# Mutating a nanobody against NlpE

The starting design is a 118-residue nanobody with no reliably predicted position on its target, the copper resistance protein NlpE from Gammaproteobacteria. All structures and binding outcomes here are computed, not measured.

Target sequence: MSGYRLATTLMMTLLISACATVEPEPAPKQYGTWSGTLPCADCAGIETRLTLFAQPRTYVLEEAYKGKPEPIEHSGTWSLLPPENAMDLGRIVLTNEKGTVDRQFRRLPEGGLKMLGKDGKDIRSELNYTLERKRISD

Starting nanobody: QVQLVETGGGLVQAGGSLRLSCATSGFTKRVLLVGWYRQAPGKERELVASIWEGFENFYADSVKGRFTISRDNAKNTISLEMNSLKPDDTAVYYCNILEEDEEGEDNWGQGTQVTVSS

The predicted pose of the binder on its target:
């Protein structure tokens, strides 16, 4: 009984040591950050921050509804589509973890992102749907 | 940092032709999109033509059939062949590129003036 337990303990120790040599994955590069207050149908506005990462292409979208205590965080992957007209520098499409389109944005000449409908069409409104580019500190 | 130098602009009569050239350097990653843009006085800058890898070339409706964008990767140059020029094509023309995994197009060159007389 005793020698059997000692052999088992030694093998378990060896296996644990072998597993401990796995190197962690490198952190993804930050591609860019945008923020602004977007229109809200039933509140004073949505404080919005979008962060895009590269390698892999992932996003974090933070939304804080004015008058509510807790922000909402969305995440998933993003892709970039080519321009479709003269005022369009391409589109960023956010796809959530379920594989459904979460948001789309038009890239603007000055570096901002204008929010579009989930179908990629302009939102019919005179309100401001543009997130401003935040410069990454040096 | 990406460097962009536009050349080939000038004064031309309506119906004439010009070929613009853009020398690019300083990129460190794969170039996803190359484009030509223009800005007329008092107007916003607009995309004229672009090449996106894996997609058909884009042309603004106002230049379709008259302008041709091309790219020479060996020489790191982007060209815009402009035919049947019209006075409304008068503008400063700019090139730009989008590198893979970069924030976008916020580094512009001086551009090249194209003036089309009636």
């Amino acid at each position: 009984m005793s020698g059997y337990r000692l052999a088992t303990t030694l093998m378990m120790t060896l296996l644990i040591s072998a597993c401990a040599t796995v190197e962690p994955e490198p952190a993804p590069k930050q591609y860019g950050t945008w923020s602004g207050t977007l229109p809200c149908a039933d509140c004073a506005g949505i404080e919005t921050r979008l962060t895009l990462f590269a390698q892999p292409r992932t996003y974090v979208l933070e939304e804080a509804y004015k008058g509510k205590p807790e922000p909402i965080e969305h995440s998933g992957t993003w892709s970039l589509l080519p321009p479709e007209n003269a005022m369009d520098l391409g589109r960023i499409v956010l796809t959530n973890e379920k594989g459904t389109v979460d948001r789309q944005f038009r890239r603007l000449p000055e570096g901002g992102l204008k929010m579009l409908g989930k179908d990629g069409k302009d939102i019919r409104s005179e309100l401001n749907y543009t997130l401003e580019r935040k410069r990454i500190s040096d | 940092q990406v460097q962009l130098v536009e050349t080939g602009g000038g004064l031309v009569q309506a119906g004439g032709s010009l070929r613009l050239s853009c020398a690019t350097s300083g990129f460190t990653k794969r170039v996803l999109l190359v484009g030509w843009y223009r800005q007329a006085p008092g107007k916003e800058r607009e995309l004229v033509a672009s090449i996106w890898e894996g997609f058909e070339n884009f042309y603004a409706d106002s230049v379709k059939g008259r302008f041709t964008i091309s790219r020479d990767n060996a020489k790191n140059t982007i060209s815009l062949e402009m035919n049947s020029l019209k006075p409304d094509d008068t503008a400063v023309y700019y090139c730009n590129i989008l590198e893979e995994d970069e924030e976008g197009e916020d580094n512009w060159g001086q551009g090249t003036q194209v003036t089309v007389s009636s």

Numbering runs sequentially along each chain. Each design mutates the baseline, the best nanobody so far.

## Leu33Val and Gly104Ile

Leu33Val shortens a CDR1 side chain, and Gly104Ile adds bulk to CDR3. Neither position has established contacts. Is the nanobody likely to become stickier?

No, it is predicted to be less sticky. No clear pose emerges to explain why.

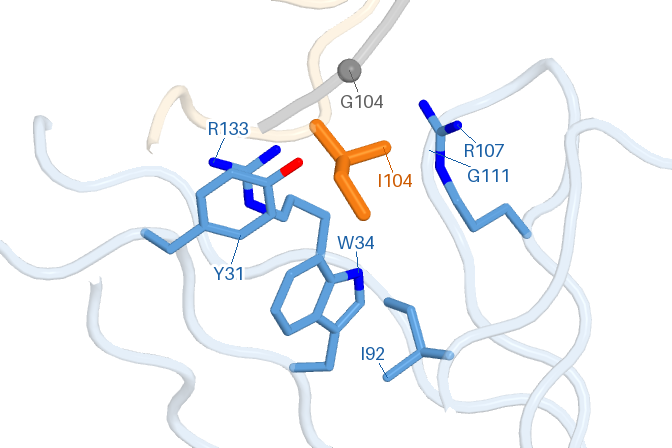
Gly104Ile with target Tyr31, Trp34 and Arg107; the old residue is gray, the new orange and the target's blue. Only one of the repeated predictions is pictured each time, with dashes for its possible hydrogen bonds; the text follows the consensus of the predictions, so the two can differ.

## Glu56Gln and Glu100Asp

Still on the starting design, Glu56Gln removes a CDR2 charge and Glu100Asp shortens a CDR3 acid. Would you agree that this binds better?

The prediction agrees, making it the baseline. Asp100 forms a salt bridge with target Arg57, which may anchor the loop, while Gln56 has no stable partner.

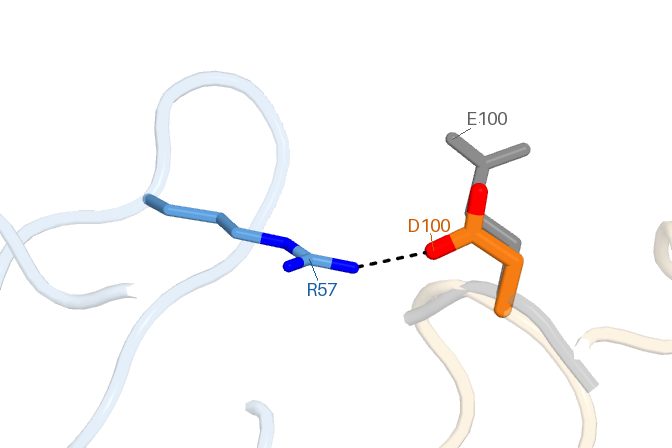
Glu100Asp with target Arg57.

## Val34Ser and Asn57Leu

Val34Ser in CDR1 and Asn57Leu in CDR2 replace residues without lasting target contacts. Do they enhance affinity, reduce it or neither?

They enhance predicted affinity and are kept. Neither new residue engages NlpE, and nanobody Phe55 leaves target Pro82, so the contacts don't explain the gain.

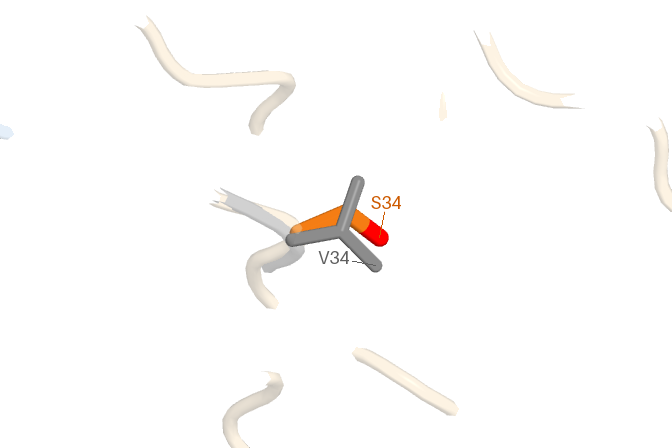
Val34Ser, with no target residue close enough to draw.

## Leu98Phe and Asp101Glu

Both mutations enlarge CDR3 residues. Leu98 rests against target Arg107; Asp101 touches target Ala54, hydrogen-bonds to Gln55 and salt-bridges Arg57. What is your verdict?

Unfavorable; predicted binding goes down and the pose becomes uncertain. Either larger side chain may disturb a close fit.

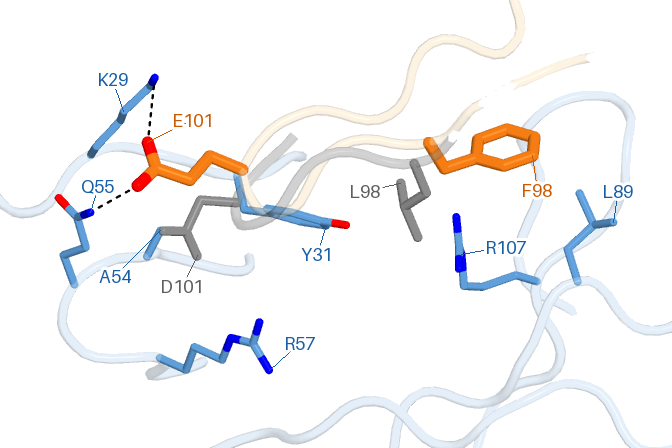
Leu98Phe and Asp101Glu with target Gln55, Arg57 and Arg107.

## Leu32Phe and Leu33Tyr

Two CDR1 leucines become aromatic. Leu32 grazes target Arg57 and Leu80, and Leu33 lies against target Pro83. Will rings be stickier?

No, the design is predicted to be far less sticky, with no dependable pose. This surface may lack room for one or both rings.

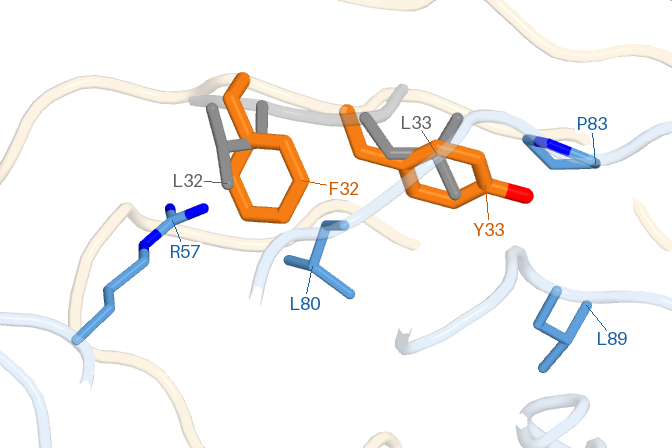
Leu32Phe and Leu33Tyr overlaid on the baseline's pose, with target Arg57, Leu80 and Pro83.

## Leu32Ile and Phe58Tyr

Leu32Ile moves a branch beside target Arg57 and Leu80. Phe58Tyr adds a hydroxyl to a CDR2 ring lying on target Glu84, Asn85 and Ala86. Is this a better binder?

No, it is predicted to bind worse. Ile32 brushes only Leu80. Tyr58 hydrogen-bonds to Ala86's backbone but packs against Asn85 alone, and nanobody Asp101 loses its hydrogen bond to target Gln55. The new bond apparently cannot repay those losses.

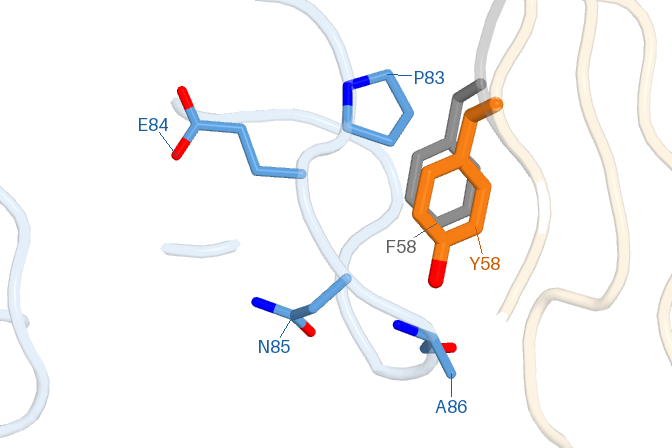
Phe58Tyr with target Glu84, Asn85 and Ala86.

## Arg30Ser and Val31Ile

Arg30Ser removes a positive charge and Val31Ile adds a carbon, at CDR1 positions with no regular target partner. How would you classify the pair?

Affinity-enhancing, by prediction, and both carry forward. Neither engages the target, so the effect may be indirect. Nanobody Asp106 gains a salt bridge to target Arg107 and nanobody Trp108 meets target Leu89, although nanobody Phe58 and Asp101 release target Ala86 and Gln55, respectively.

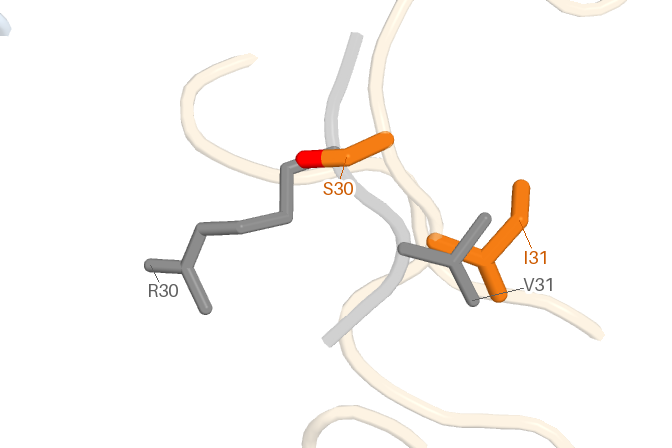
Arg30Ser and Val31Ile, with no target residue close enough to draw.

## Leu32Gln and Ser50Ala

Leu32Gln puts an amide where leucine skims target Arg57 and Leu80. Ser50Ala removes the hydroxyl from a CDR2 residue just reaching target Pro83. What verdict would you give?

Strongly unfavorable; computed binding falls and no clear pose remains. Either leucine's hydrophobicity or serine's hydroxyl may matter more than such light contacts suggest.

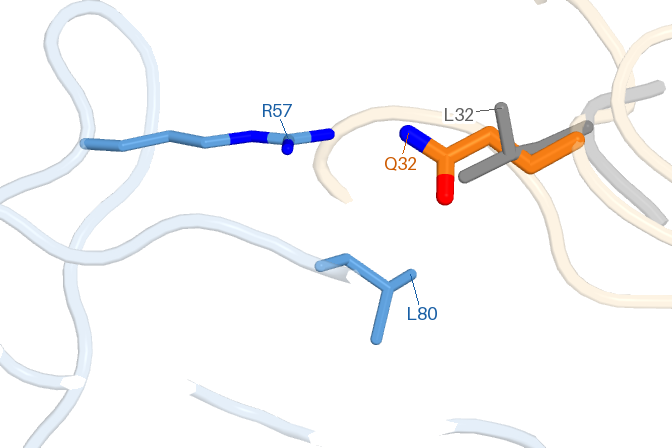
Leu32Gln with target Arg57 and Leu80.

## Asp101Glu and Gly104Phe

Asp101Glu lengthens the acid that touches target Ala54 and salt-bridges Arg57. Gly104Phe adds a ring where glycine's backbone hydrogen-bonds to target Tyr31 and Arg133. Is this likely stickier?

No, the prediction is much less sticky. Glu101 touches target Gln55 without the Arg57 bridge. Phe104 keeps the Arg133 bond, loses Tyr31's and leans on target Arg107, whose bridge to nanobody Asp106 disappears. The added bulk probably displaces CDR3.

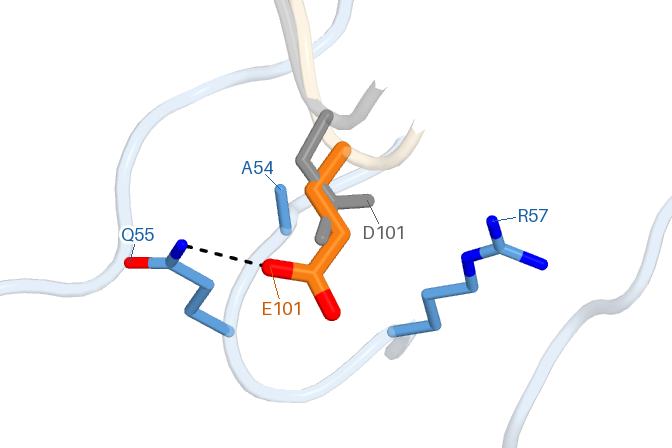
Asp101Glu with target Ala54, Gln55 and Arg57.

## Ser50Tyr and Asp101Glu

Ser50Tyr places a ring where serine brushes target Pro83, while Asp101Glu extends the acid contacting target Ala54 and Arg57. Would you agree that binding improves?

The prediction disagrees: binding is far worse, with no settled pose. Tyrosine may crowd Pro83, and three setbacks involving Glu101 suggest that aspartate's length matters.

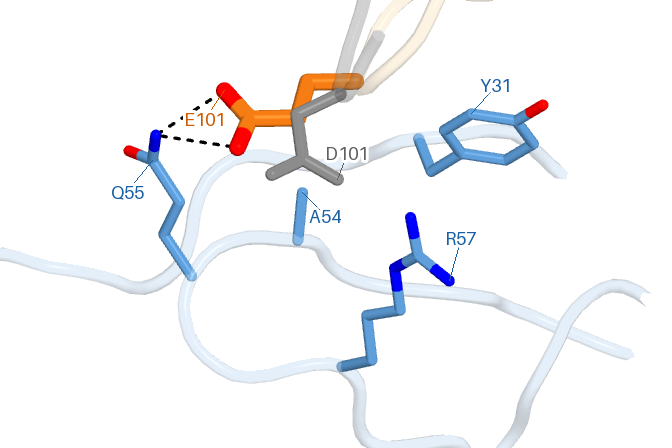
Asp101Glu with target Tyr31, Ala54, Gln55 and Arg57.

## Trp52Tyr and Glu103Tyr

Trp52Tyr shrinks a CDR2 aromatic spanning target Leu80 through Pro83. Glu103Tyr replaces a CDR3 acid lightly touching target Tyr31, Arg133 and Ile136. Is affinity enhanced, reduced or unchanged?

Modelled affinity is enhanced, and this becomes the baseline. Tyr103 nestles among target Tyr31, Trp34, Arg107 and Arg133, hydrogen-bonding to Arg107 and pairing backbones with Tyr31. Tyr52 hydrogen-bonds to target Leu80's backbone. Aromatics and arginines offer broad faces to a ring, which may help offset the salt bridges that nanobody Asp100 and Asp101 lose with target Arg57.

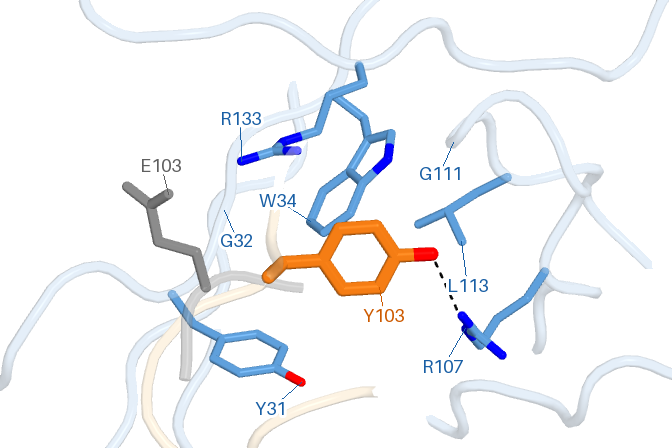
Glu103Tyr with target Tyr31, Trp34, Arg107 and Arg133.

## Leu33Val and Tyr103Glu

Leu33Val shortens the residue against target Pro83. Tyr103Glu removes the ring among target Tyr31, Trp34, Arg107 and Arg133. How do you judge them?

Very unfavorable; predicted binding drops and the pose is unresolved. Packing is probably weakened at two separate patches.

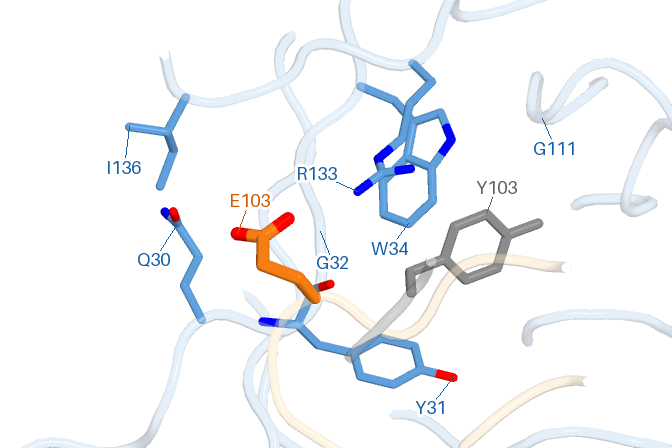
Tyr103Glu overlaid on the baseline's pose, with target Tyr31, Trp34 and Arg133.

## Gly54Asn and Tyr103Glu

Gly54Asn changes a CDR2 residue without persistent contacts, while Tyr103Glu replaces the ring beside target Trp34 and Arg107. Will this pairing be stickier?

No, it is expected to be far less sticky. Asn54 finds no partner. Glu103 makes backbone hydrogen bonds with target Gln30 and Tyr31 and salt-bridges Arg135, but the ring's packing is gone, and nanobody Leu32, Leu33 and Tyr52 lose contacts at target Leu80 and Pro83. Charge pairing seems a poor substitute for the ring.

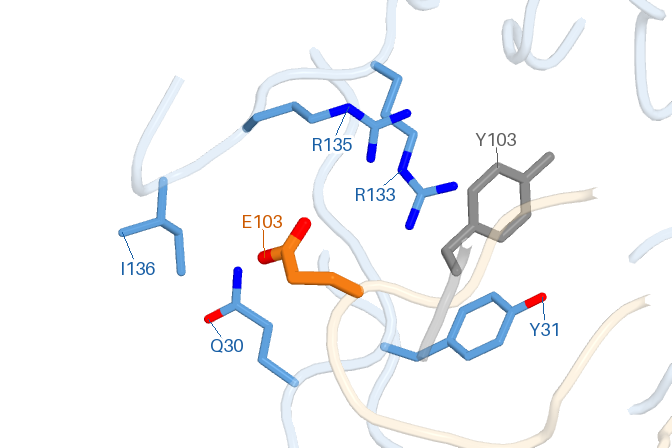
Tyr103Glu, with the baseline overlaid on the new pose, beside target Gln30, Tyr31 and Arg135.

## Glu105Ser and Asp106Lys

Glu105Ser removes a CDR3 charge and Asp106Lys reverses another. Both acids graze target Arg135, and Glu105 also reaches target Arg133. Is this the better binder?

No, computed binding is far worse, without a reliable pose. These arginines probably favor nearby negative charge, even with little direct contact.

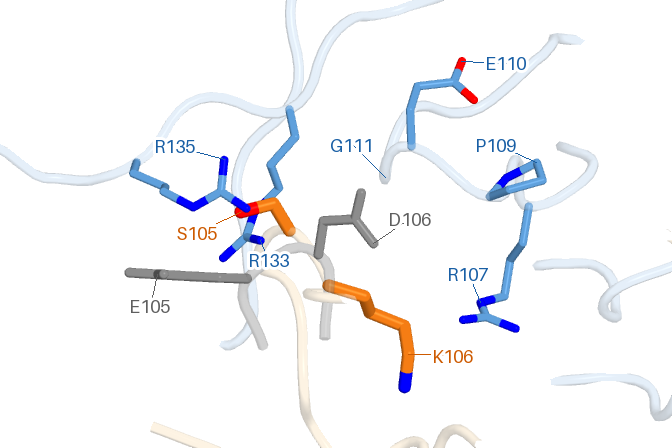
Glu105Ser and Asp106Lys overlaid on the baseline's pose, with target Arg107, Arg133 and Arg135.

## Lys29Ser and Asp100Asn

Lys29Ser removes a CDR1 charge with no stable target partner. Asp100Asn neutralizes an acid skimming target Tyr31, Ala54 and Arg57. Would you call this enhancing, reducing or neutral?

Enhancing; predicted affinity rises and both are kept. Asn100 hydrogen-bonds to Arg57, while Ser29 stays unengaged. Nanobody Asp101 trades its bonds to target Lys29 for hydrogen bonding and packing with target Gln55. A neutral hydrogen-bond acceptor apparently suffices at position 100.

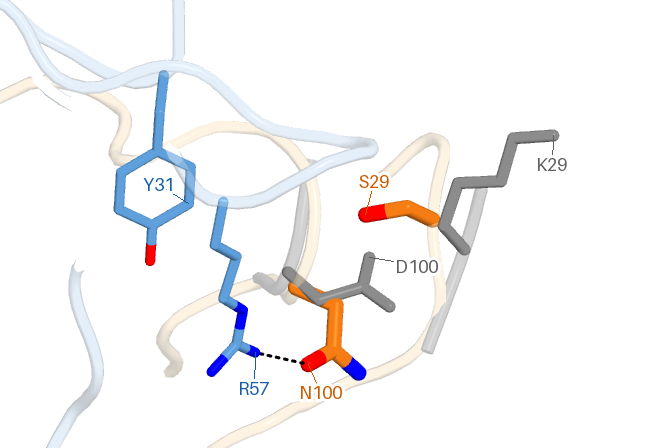
Lys29Ser and Asp100Asn with target Tyr31 and Arg57.

## Ser50Ile and Asn100Ile

Isoleucine replaces both Ser50, which brushes target Pro83, and Asn100, which hydrogen-bonds to target Arg57. What is your verdict?

Unfavorable; predicted binding falls sharply and no clear pose survives. Isoleucine's side chain cannot hydrogen-bond, which may hurt at either position.

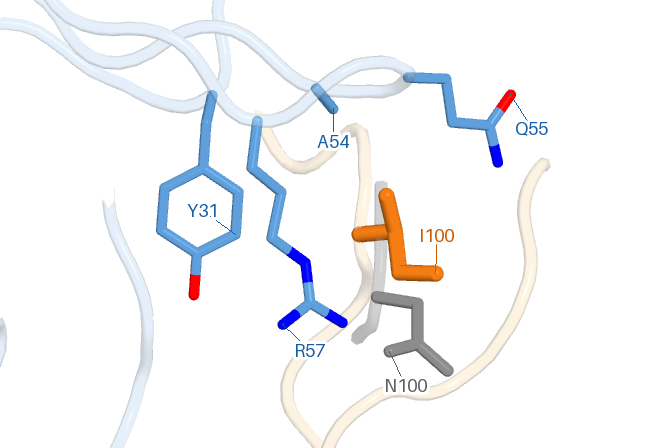
Asn100Ile with target Tyr31, Gln55 and Arg57.

## What NlpE wants from a binder

The best design carries Lys29Ser, Arg30Ser, Val31Ile, Val34Ser, Trp52Tyr, Glu56Gln, Asn57Leu, Glu100Asn and Glu103Tyr. It is predicted to bind far better than the start, through a confidently modelled interface.

Final nanobody: QVQLVETGGGLVQAGGSLRLSCATSGFTSSILLSGWYRQAPGKERELVASIYEGFQLFYADSVKGRFTISRDNAKNTISLEMNSLKPDDTAVYYCNILENDEYGEDNWGQGTQVTVSS

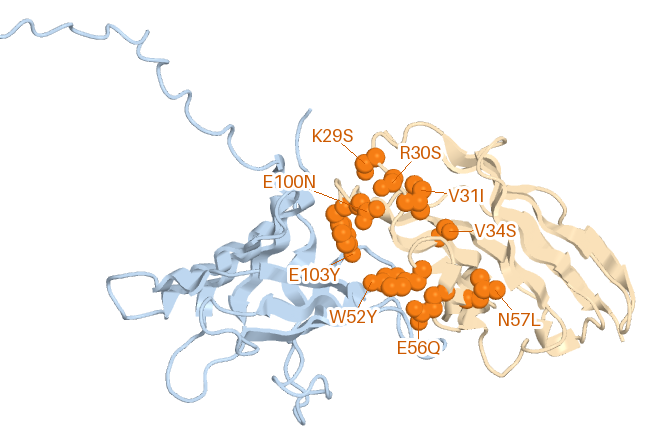
The final complex, with NlpE pale blue, the nanobody pale orange and mutated side chains as orange spheres.

Because mutations come in pairs, lessons about single positions are inferences. In CDR3, the predictions favor tyrosine at 103, among target Tyr31, Trp34, Arg107 and Arg133. Around it, they favor leucine at 98 against target Arg107, short polar Asn100 and Asp101 facing target Arg57 and Gln55, glycine at 104, and acids at 102, 105 and 106 to pair with target Lys29 and Arg135.

Along target Leu80 to Leu89, they favor nanobody leucines at 32 and 33, serine at 50, tyrosine at 52 and phenylalanine at 58, supported by framework Tyr37, Glu44, Glu46 and Leu47.

The predictions argue against replacing the nanobody's Leu32, Leu33 or Ser50, lengthening Asp101, returning Tyr103 to glutamate, enlarging Gly104, or making positions 105 and 106 net positive.